# Mutating a minibinder against an AraC-type arabinose-binding domain

The target is a bacterial AraC-type arabinose-binding/dimerisation domain-containing protein.

Target sequence: MVTTYIDTTQCPRRELPGRQGEVAEIVDKNLCGAENVVGMLRWLGEGERFETESLGDRHQLIYFMEGDGVLTLENKKYPVSKGSGIYLGPSETAGIAQAGIAPVMLFHLIVRKEGKNAL

Starting binder: NEEREFNERLLEAVKAMKEFLKDGKEKGLIIPYDKRDKEAKEAIKAFMKFLDAYEKQLEEKLKQ

Computed backbone of the complex, before any changes:
């Protein structure tokens, strides 16, 4: 029997261009009962930011694990920090920027309807 | 050690995310989902299944 043992601290972190921070995809994508859910960790250092993609069949859940940031939703801004949670439905997008003193670390989940994405 | 501490922080996040999805009563959840939206409800179920499985995996790993 082959047991897939995945250590999240060993997931490759890759830097995104344009000062969008770093991302590491959680490689254990076949967790029981969640075949189309992709999990990733994101880090935003000073001045870094990213925008979620507007994918019409995606649902997203974001949890801020560490740091201080600002969530921009259309024309509204919300301060976010450890303990903040965000749900985005299809066609909803948000901008997330590190702000203040502490770098941001967040957990980002996406439900992928069948087929591939973002890879 | 550093790896264990990181996994403990992940477990904390997983548990918090599960709380956000229970019953739709979330402090700190800035954008709630529409509980009447069938696709949103299915997505929430998928998130919960993933989080529950990951929680168990993290708990097992932390026992080592």
């Amino acid at each position: 029997m082959v047991t897939t043992y995945i250590d999240t601290t060993q997931c490759p972190r890759r830097e995104l261009p344009g000062r969008q921070g770093e991302v590491a995809e959680i490689v254990d994508k076949n967790l029981c009962g969640a075949e189309n859910v992709v999990g990733m960790l994101r880090w935003l250092g000073e001045g870094e930011r990213f925008e979620t993609e507007s994918l019409g069949d995606r649902h997203q859940l974001i949890y801020f694990m560490e740091g201080d940031g600002v969530l921009t939703l259309e024309n509204k801004k919300y301060p976010v920090s450890k303990g903040s949670g965000i749900y985005l439905g299809p066609s909803e997008t948000a901008g997330i920027a590190q702000a203040g003193i502490a770098p941001v670390m967040l957990f980002h989940l996406i439900v992928r309807k069948e087929g591939k994405n973002a890879l | 050690n550093e790896e264990r501490e990181f996994n403990e922080r992940l477990l904390e996040a997983v548990k918090a995310m599960k709380e956000f999805l229970k019953d739709g009563k979330e402090k700190g959840l800035i954008i709630p989902y529409d509980k009447r939206d069938k696709e949103a409800k299915e997505a929430i179920k998928a998130f919960m299944k993933f989080l529950d499985a990951y929680e168990k995996q993290l708990e097992e790993k932390l026992k080592q």

All structures and outcomes here are computed predictions, and real binding may differ.

## The binder's helices

Q: Step 1 makes F6→Y, A16→F and A53→S in the binder. In helix 1, F6 touches target T8, L41 and M105, and A16 meets target Y63; in helix 2, A53 grazes target C32. What does this do to the interaction?

A: It is predicted to loosen it. F16 keeps its partner and S53 hydrogen-bonds to the target's C32 backbone, but Y6 touches only target T8 and T9. Losing hydrophobic contact there may matter, though no mutation is tested alone.

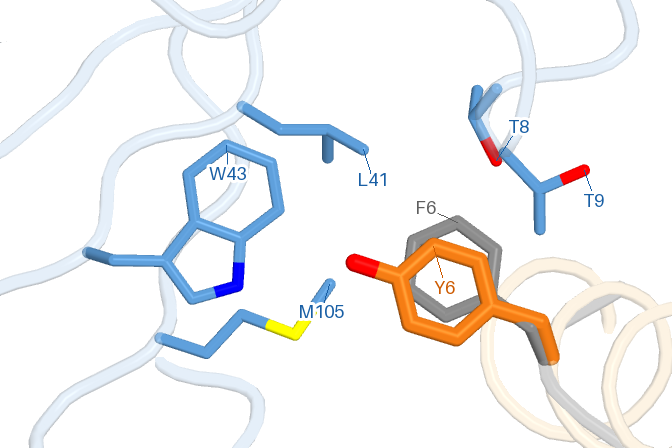
F6→Y near target T8, L41 and M105, with the old side chain gray, the new one orange and target residues blue. Throughout, dashed lines are the polar contacts of just the one model drawn; some don't hold up in repeat predictions, and the text doesn't count them.

Q: Step 2 makes F47→N in helix 2, where the ring lies against target H59, Q60, L61, Y87 and L109 to V111. Will the binder engage more strongly?

A: No, less strongly in the prediction, so the start remains the current lead. N47 only brushes the target. A small polar amide probably cannot fill this largely hydrophobic site.

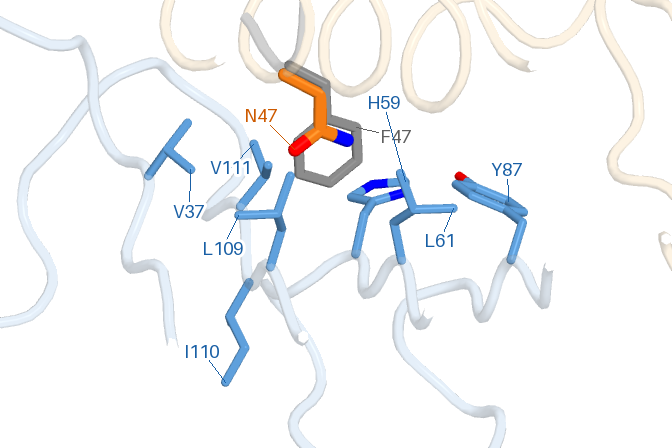
F47→N beside target H59, L61, Y87 and L109.

Q: Step 3 makes L51→E, a turn further along, where leucine rests on target L109. Would that help or hurt?

A: Hurt, according to the model. E51 hardly reaches target L61 and L109, and its charge is probably unwelcome among leucines.

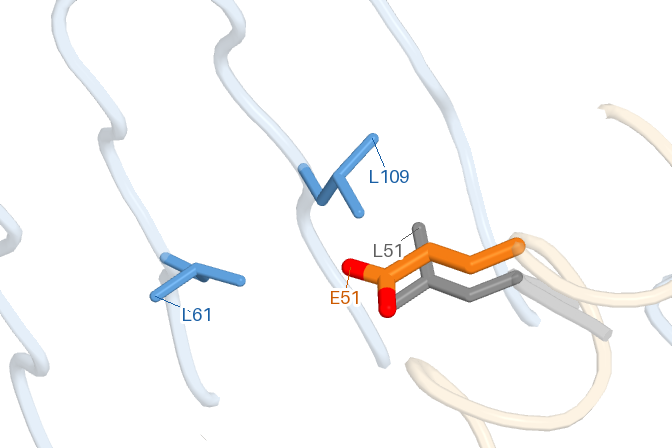
L51→E beside target L61 and L109.

Q: Step 4 combines L10→Y, M17→R and L51→A. In helix 1, L10 touches target T8, L41 and M65, and M17 touches target L61, Y63, F107 and L109, the last shared with binder L51. Tighter, looser or the same?

A: Far looser, as predicted, with no reliable placement of the binder. Adding polarity and charge while trimming a leucine plausibly disrupts the hydrophobic face, but the blame cannot be divided.

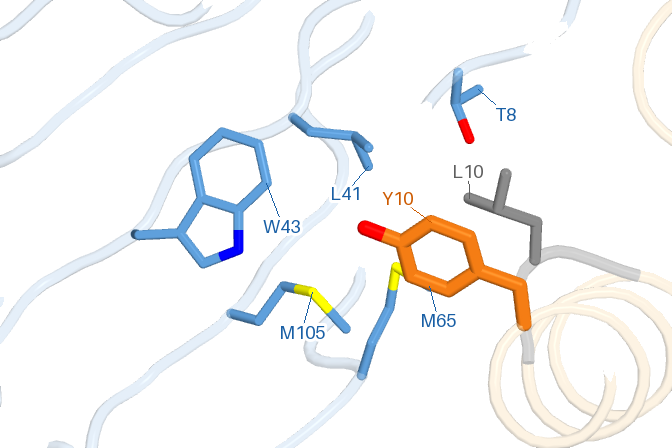
L10→Y with target T8, L41 and M65.

Q: Step 5 tries L10→F and M17→Y at those same helix 1 sites, plus A46→L in helix 2, where alanine skims target V37 and V111. How does affinity change?

A: Predicted affinity falls. Yet F10 reaches target I26 and F107, Y17 adds hydrogen bonds to the backbone of target L61 and F107, and L46 settles against target V111. The binder's loop residue I31 loses target L73 and I86, so the added bulk may shift the fit.

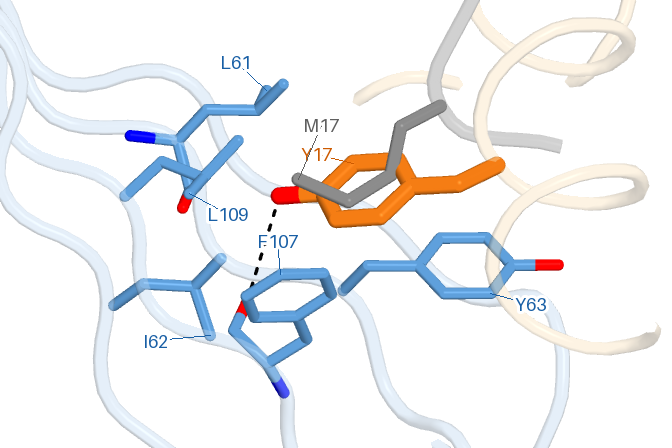
M17→Y among target L61, Y63, F107 and L109.

Q: Step 6 makes A13→D in helix 1, where alanine sits against target Y63 and M65. What happens to the interaction?

A: It loosens in the model. D13 keeps only target M65, and binder E12 loses its salt bridge to target K82. This snug, hydrophobic spot probably accommodates a carboxylate poorly.

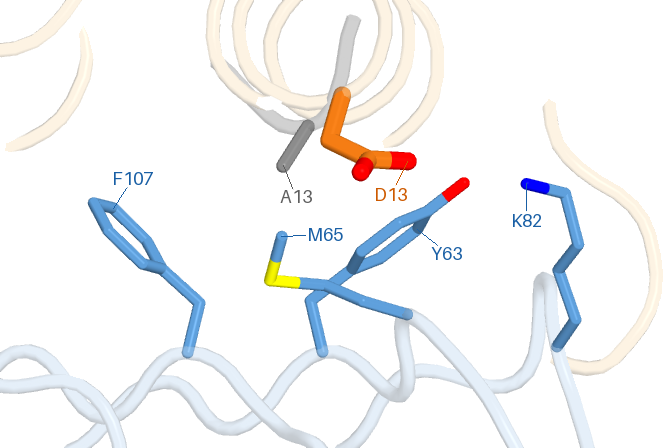
A13→D near target Y63, M65 and K82.

Q: Step 7 makes N7→E, E39→D and Y54→Q. N7 in helix 1 has no lasting partner; in helix 2, E39 grazes target H59 and Y54 lies on target I26 and F107. Will engagement strengthen?

A: No, it is expected to weaken. E7 stays free, D39 pairs with target K113, and Q54 trades its hydrophobic partners for target Y5. The missing ring is a plausible, unproven cause.

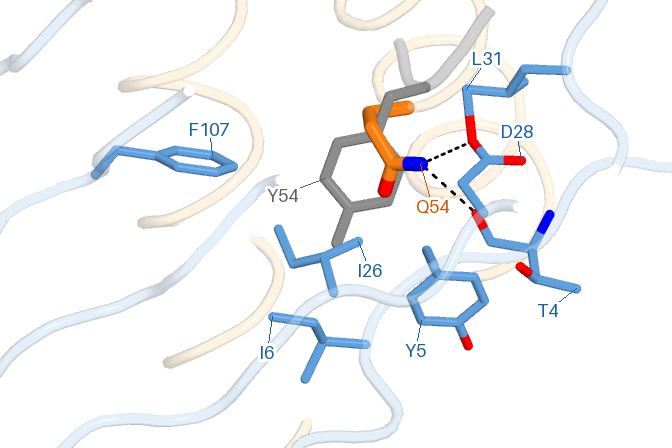
Y54→Q near target Y5, I26 and F107.

## The loop and the flanks of the helices

Q: Step 8 makes I30→S, K49→Y and Q57→K. In the loop, I30 touches target L71 and Y78 and bonds backbone to backbone with target G85. In helix 2, K49 skims target C32 and G33, and Q57 skims target T4 and I6. Help or hurt?

A: Neither, really, by prediction, and the current lead stays. S30 loses steady contact and Y49 just brushes target L31, while K57 forms salt bridges with target D7 and D28. Gains and losses may cancel.

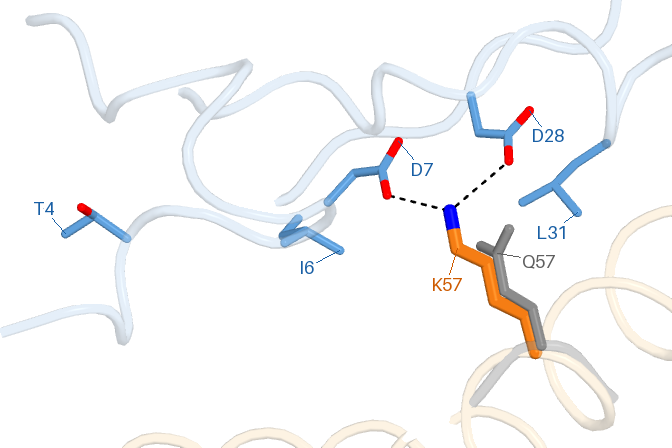
Q57→K near target D7, D28 and L31.

Q: Step 9 makes A43→Q, L51→Q and Q57→Y, all in helix 2. A43 touches target H59, L51 touches target L109, and Q57 grazes target T4 and I6. What is the verdict on binding?

A: Much looser in the prediction, which settles on no dependable arrangement. A polar residue at binder position 51 is suspect given step 3, but the other mutations may contribute.

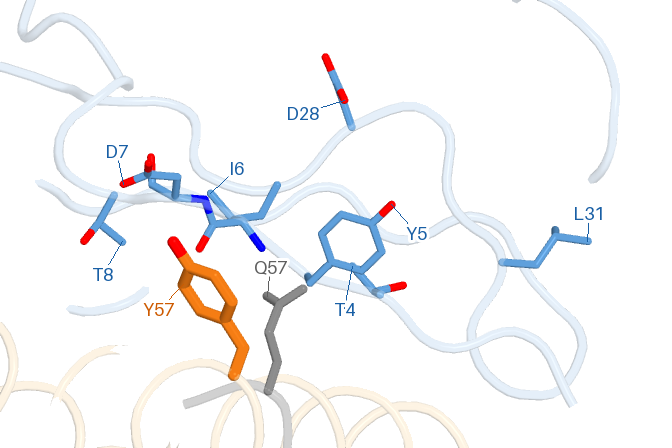
Q57→Y with target T4, Y5, I6 and D7.

Q: Step 10 makes I31→K in the loop. The isoleucine touches target L73, I86 and Y87, and bonds to that tyrosine's backbone. How does affinity respond?

A: Predicted affinity rises, and this becomes the current lead. K31 keeps target L73, I86 and a hydrogen bond to the Y87 backbone, while adding target L88 and a salt bridge to target E92. Lysine likely suits this edge because its carbon chain covers hydrophobic surface while its charged tip reaches an acid.

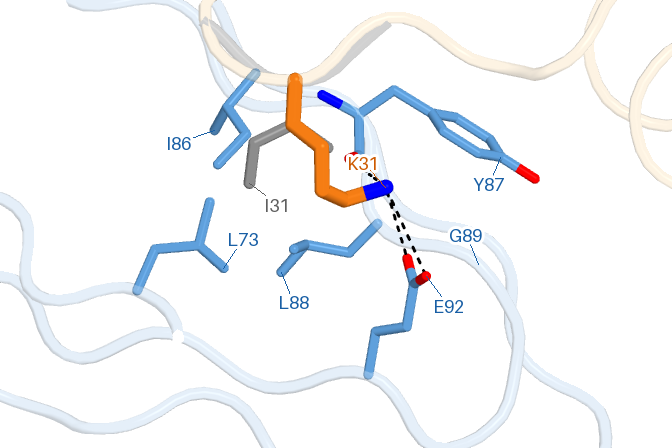
I31→K beside target L73, I86, Y87 and E92.

Q: Step 11 adds F6→M, L29→F and I44→V. In the current lead, F6 touches target L41, W43 and M105, loop residue L29 touches target G85 and I86, and I44 in helix 2 grazes target Y87. What do they do to the interaction?

A: They tighten it in the model, and all three enter the current lead. M6 meets target T9 and M105, F29 adds target Y63, and V44 has no steady partner. Binder G28 gains a backbone hydrogen bond with target G85. A better-seated loop could explain the gain, but no single mutation can claim it.

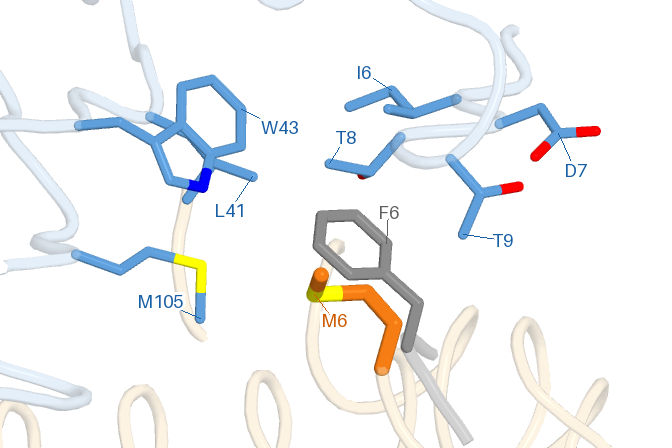
F6→M near target T9, L41, W43 and M105.

## The central ring and the charged rim

Q: Step 12 makes E39→D, F47→W and Q57→V. E39 now pairs with target K113, F47 occupies the site around target L61, Y87 and L109, and Q57 touches target Y5. Will the binder hold more strongly?

A: No, less strongly, the model suggests. Each replacement keeps its partners, so those contacts do not explain it. Small losses elsewhere, including binder A46 leaving target V111, might reflect the bulkier ring.

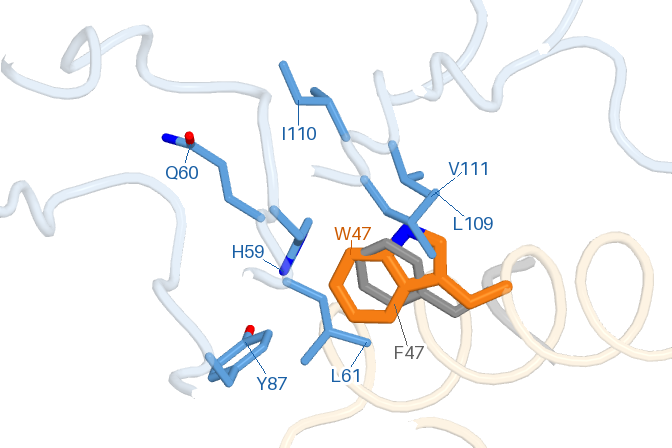
F47→W among target H59, L61, Y87 and L109.

Q: Step 13 makes E3→Q, E12→R and F47→H. In helix 1, E3 lies near the like-charged target D7, and E12 pairs with target K82; F47 sits as before. Would these help or hurt?

A: They are predicted to hurt. Q3 removes a repulsion, but R12 creates one with target K82. H47 hydrogen-bonds to the target's H59 backbone while giving up target L61 and Y87. Both the charge reversal and the more polar ring could be costly.

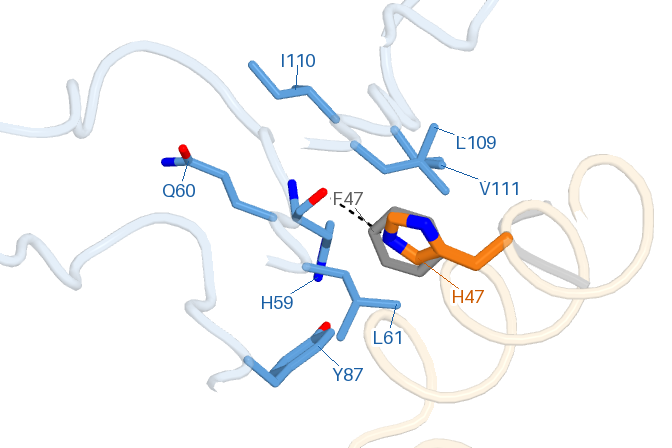
F47→H near target H59, L61, Y87 and V111.

Q: Step 14 makes R9→E, F20→Q and A46→D. In helix 1, R9 pairs with target E66 and F20 touches target L61 and Y87; A46 touches target V111. Tighter, looser or the same?

A: About the same by prediction, and none is kept. E9 faces a like charge, and Q20 swaps hydrophobic contact for a hydrogen bond to the target's G83 backbone. D46 bonds to target N36 and pairs with target K113, while binder F29 takes over target L61 and Y87, perhaps compensating.

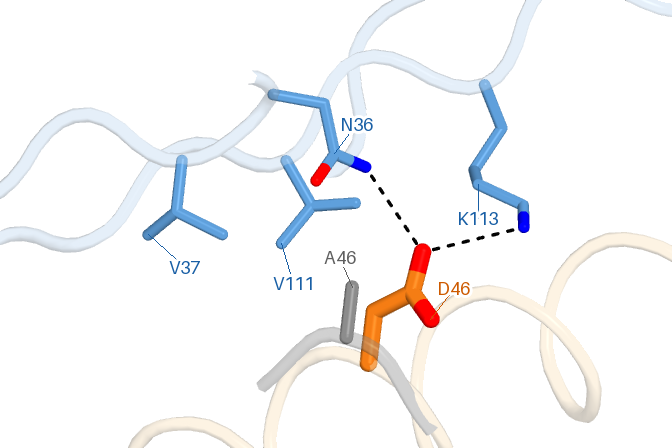
A46→D near target N36, V111 and K113.

Q: Step 15 makes E3→H, K31→V and Q57→Y. E3 is near target D7, K31 engages target L73, I86, Y87 and E92, and Q57 touches target Y5. How does affinity change?

A: The model lowers it. H3 meets target T9 and Y57 keeps target Y5, but V31 has no lasting contact. Losing lysine's reach and charge would fit step 10, although that is not isolated here.

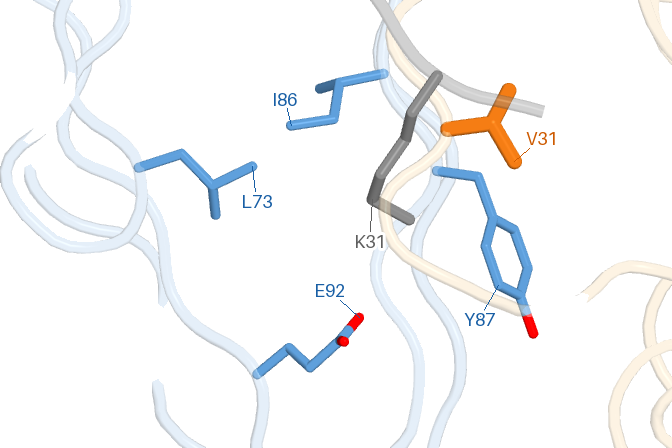
K31→V near target L73, I86, Y87 and E92.

## Side chains facing the target's strands

Q: Step 16 makes L21→F, K49→V and L51→W. L21 in helix 1 touches target L61, K49 touches target C32, and L51 touches target L109. What becomes of the interaction?

A: It is predicted to loosen greatly. V49 hardly meets its partner, while F21 and W51 both contact target L61. The larger rings may crowd one another there.

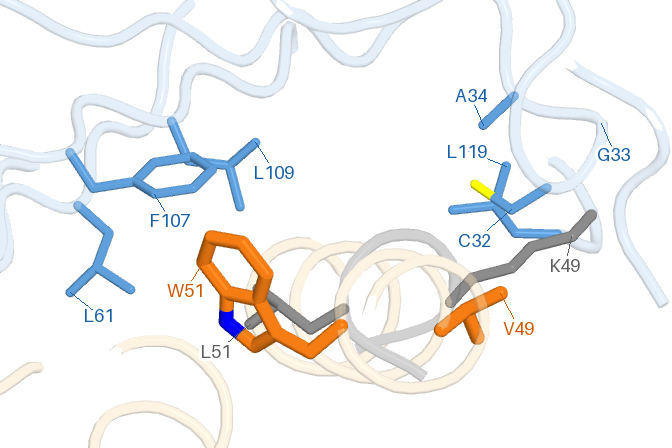
L51→W and K49→V with target C32, L61 and L109.

Q: Step 17 makes L51→Y alone, replacing the leucine against target L109. Will it engage the target more strongly?

A: No, far less strongly in the prediction. Y51 touches target L61, F107 and L109, so lost contact is not the explanation. Together with step 3, this suggests a site suited to leucine's size and nonpolar character.

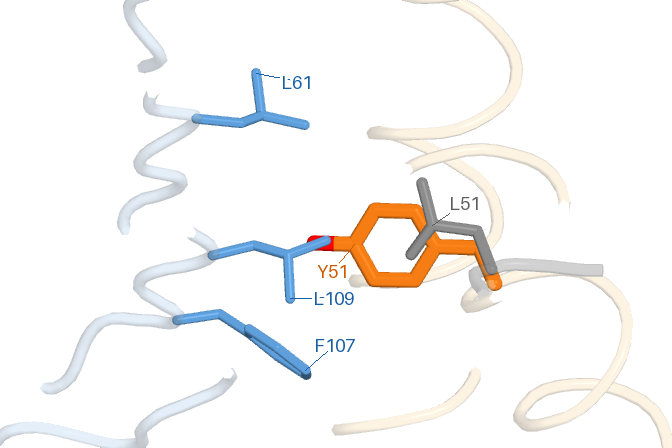
L51→Y beside target L61, F107 and L109.

Q: Step 18 makes A13→W, where alanine meets target Y63 and M65. Help or hurt?

A: Hurt, and heavily, in the model. W13 reaches target M65, E66 and M105 but leaves Y63, and binder E12 again loses target K82. As with aspartate, outgrowing alanine probably displaces helix 1.

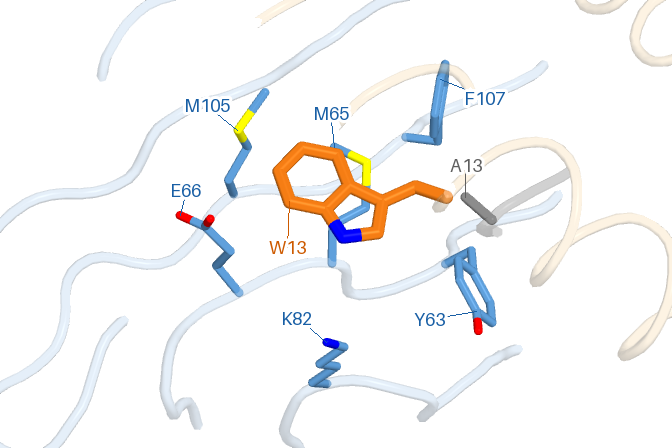
A13→W near target Y63, M65, E66 and M105.

## The interface as a whole

The best design is the current lead from step 11, carrying F6→M, L29→F, I31→K and I44→V. Its interface is confidently modelled, and it is predicted to bind far better than the start.

Final binder: NEEREMNERLLEAVKAMKEFLKDGKEKGFIKPYDKRDKEAKEAVKAFMKFLDAYEKQLEEKLKQ

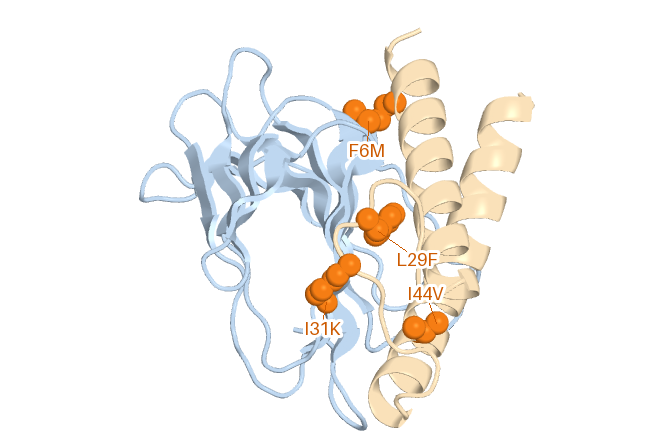
The final complex, with the target pale blue, the binder pale orange and the mutated side chains as orange spheres.

The predictions favor a closely fitted hydrophobic face against the target's strands. The clearest preferences are binder A13 against target Y63 and M65, binder F47 amid target L61, Y87 and L109, and binder L51 on target L109. Binder L10, M17 and Y54 extend that face, though they were changed only in groups.

In the binder's loop, the predictions favor a long, positive side chain at position 31 that can reach target E92. The best design also has F29 and backbone hydrogen bonds to target G85. Salt bridges to target E66, K82 and K113 line the rim, but their individual worth is untested.

The changes to avoid, by these predictions, are charge or bulk at binder positions 13 and 51, and a small polar residue at 47. Extra contacts alone are a poor guide: this target appears to reward side chains that match the size and polarity of each site.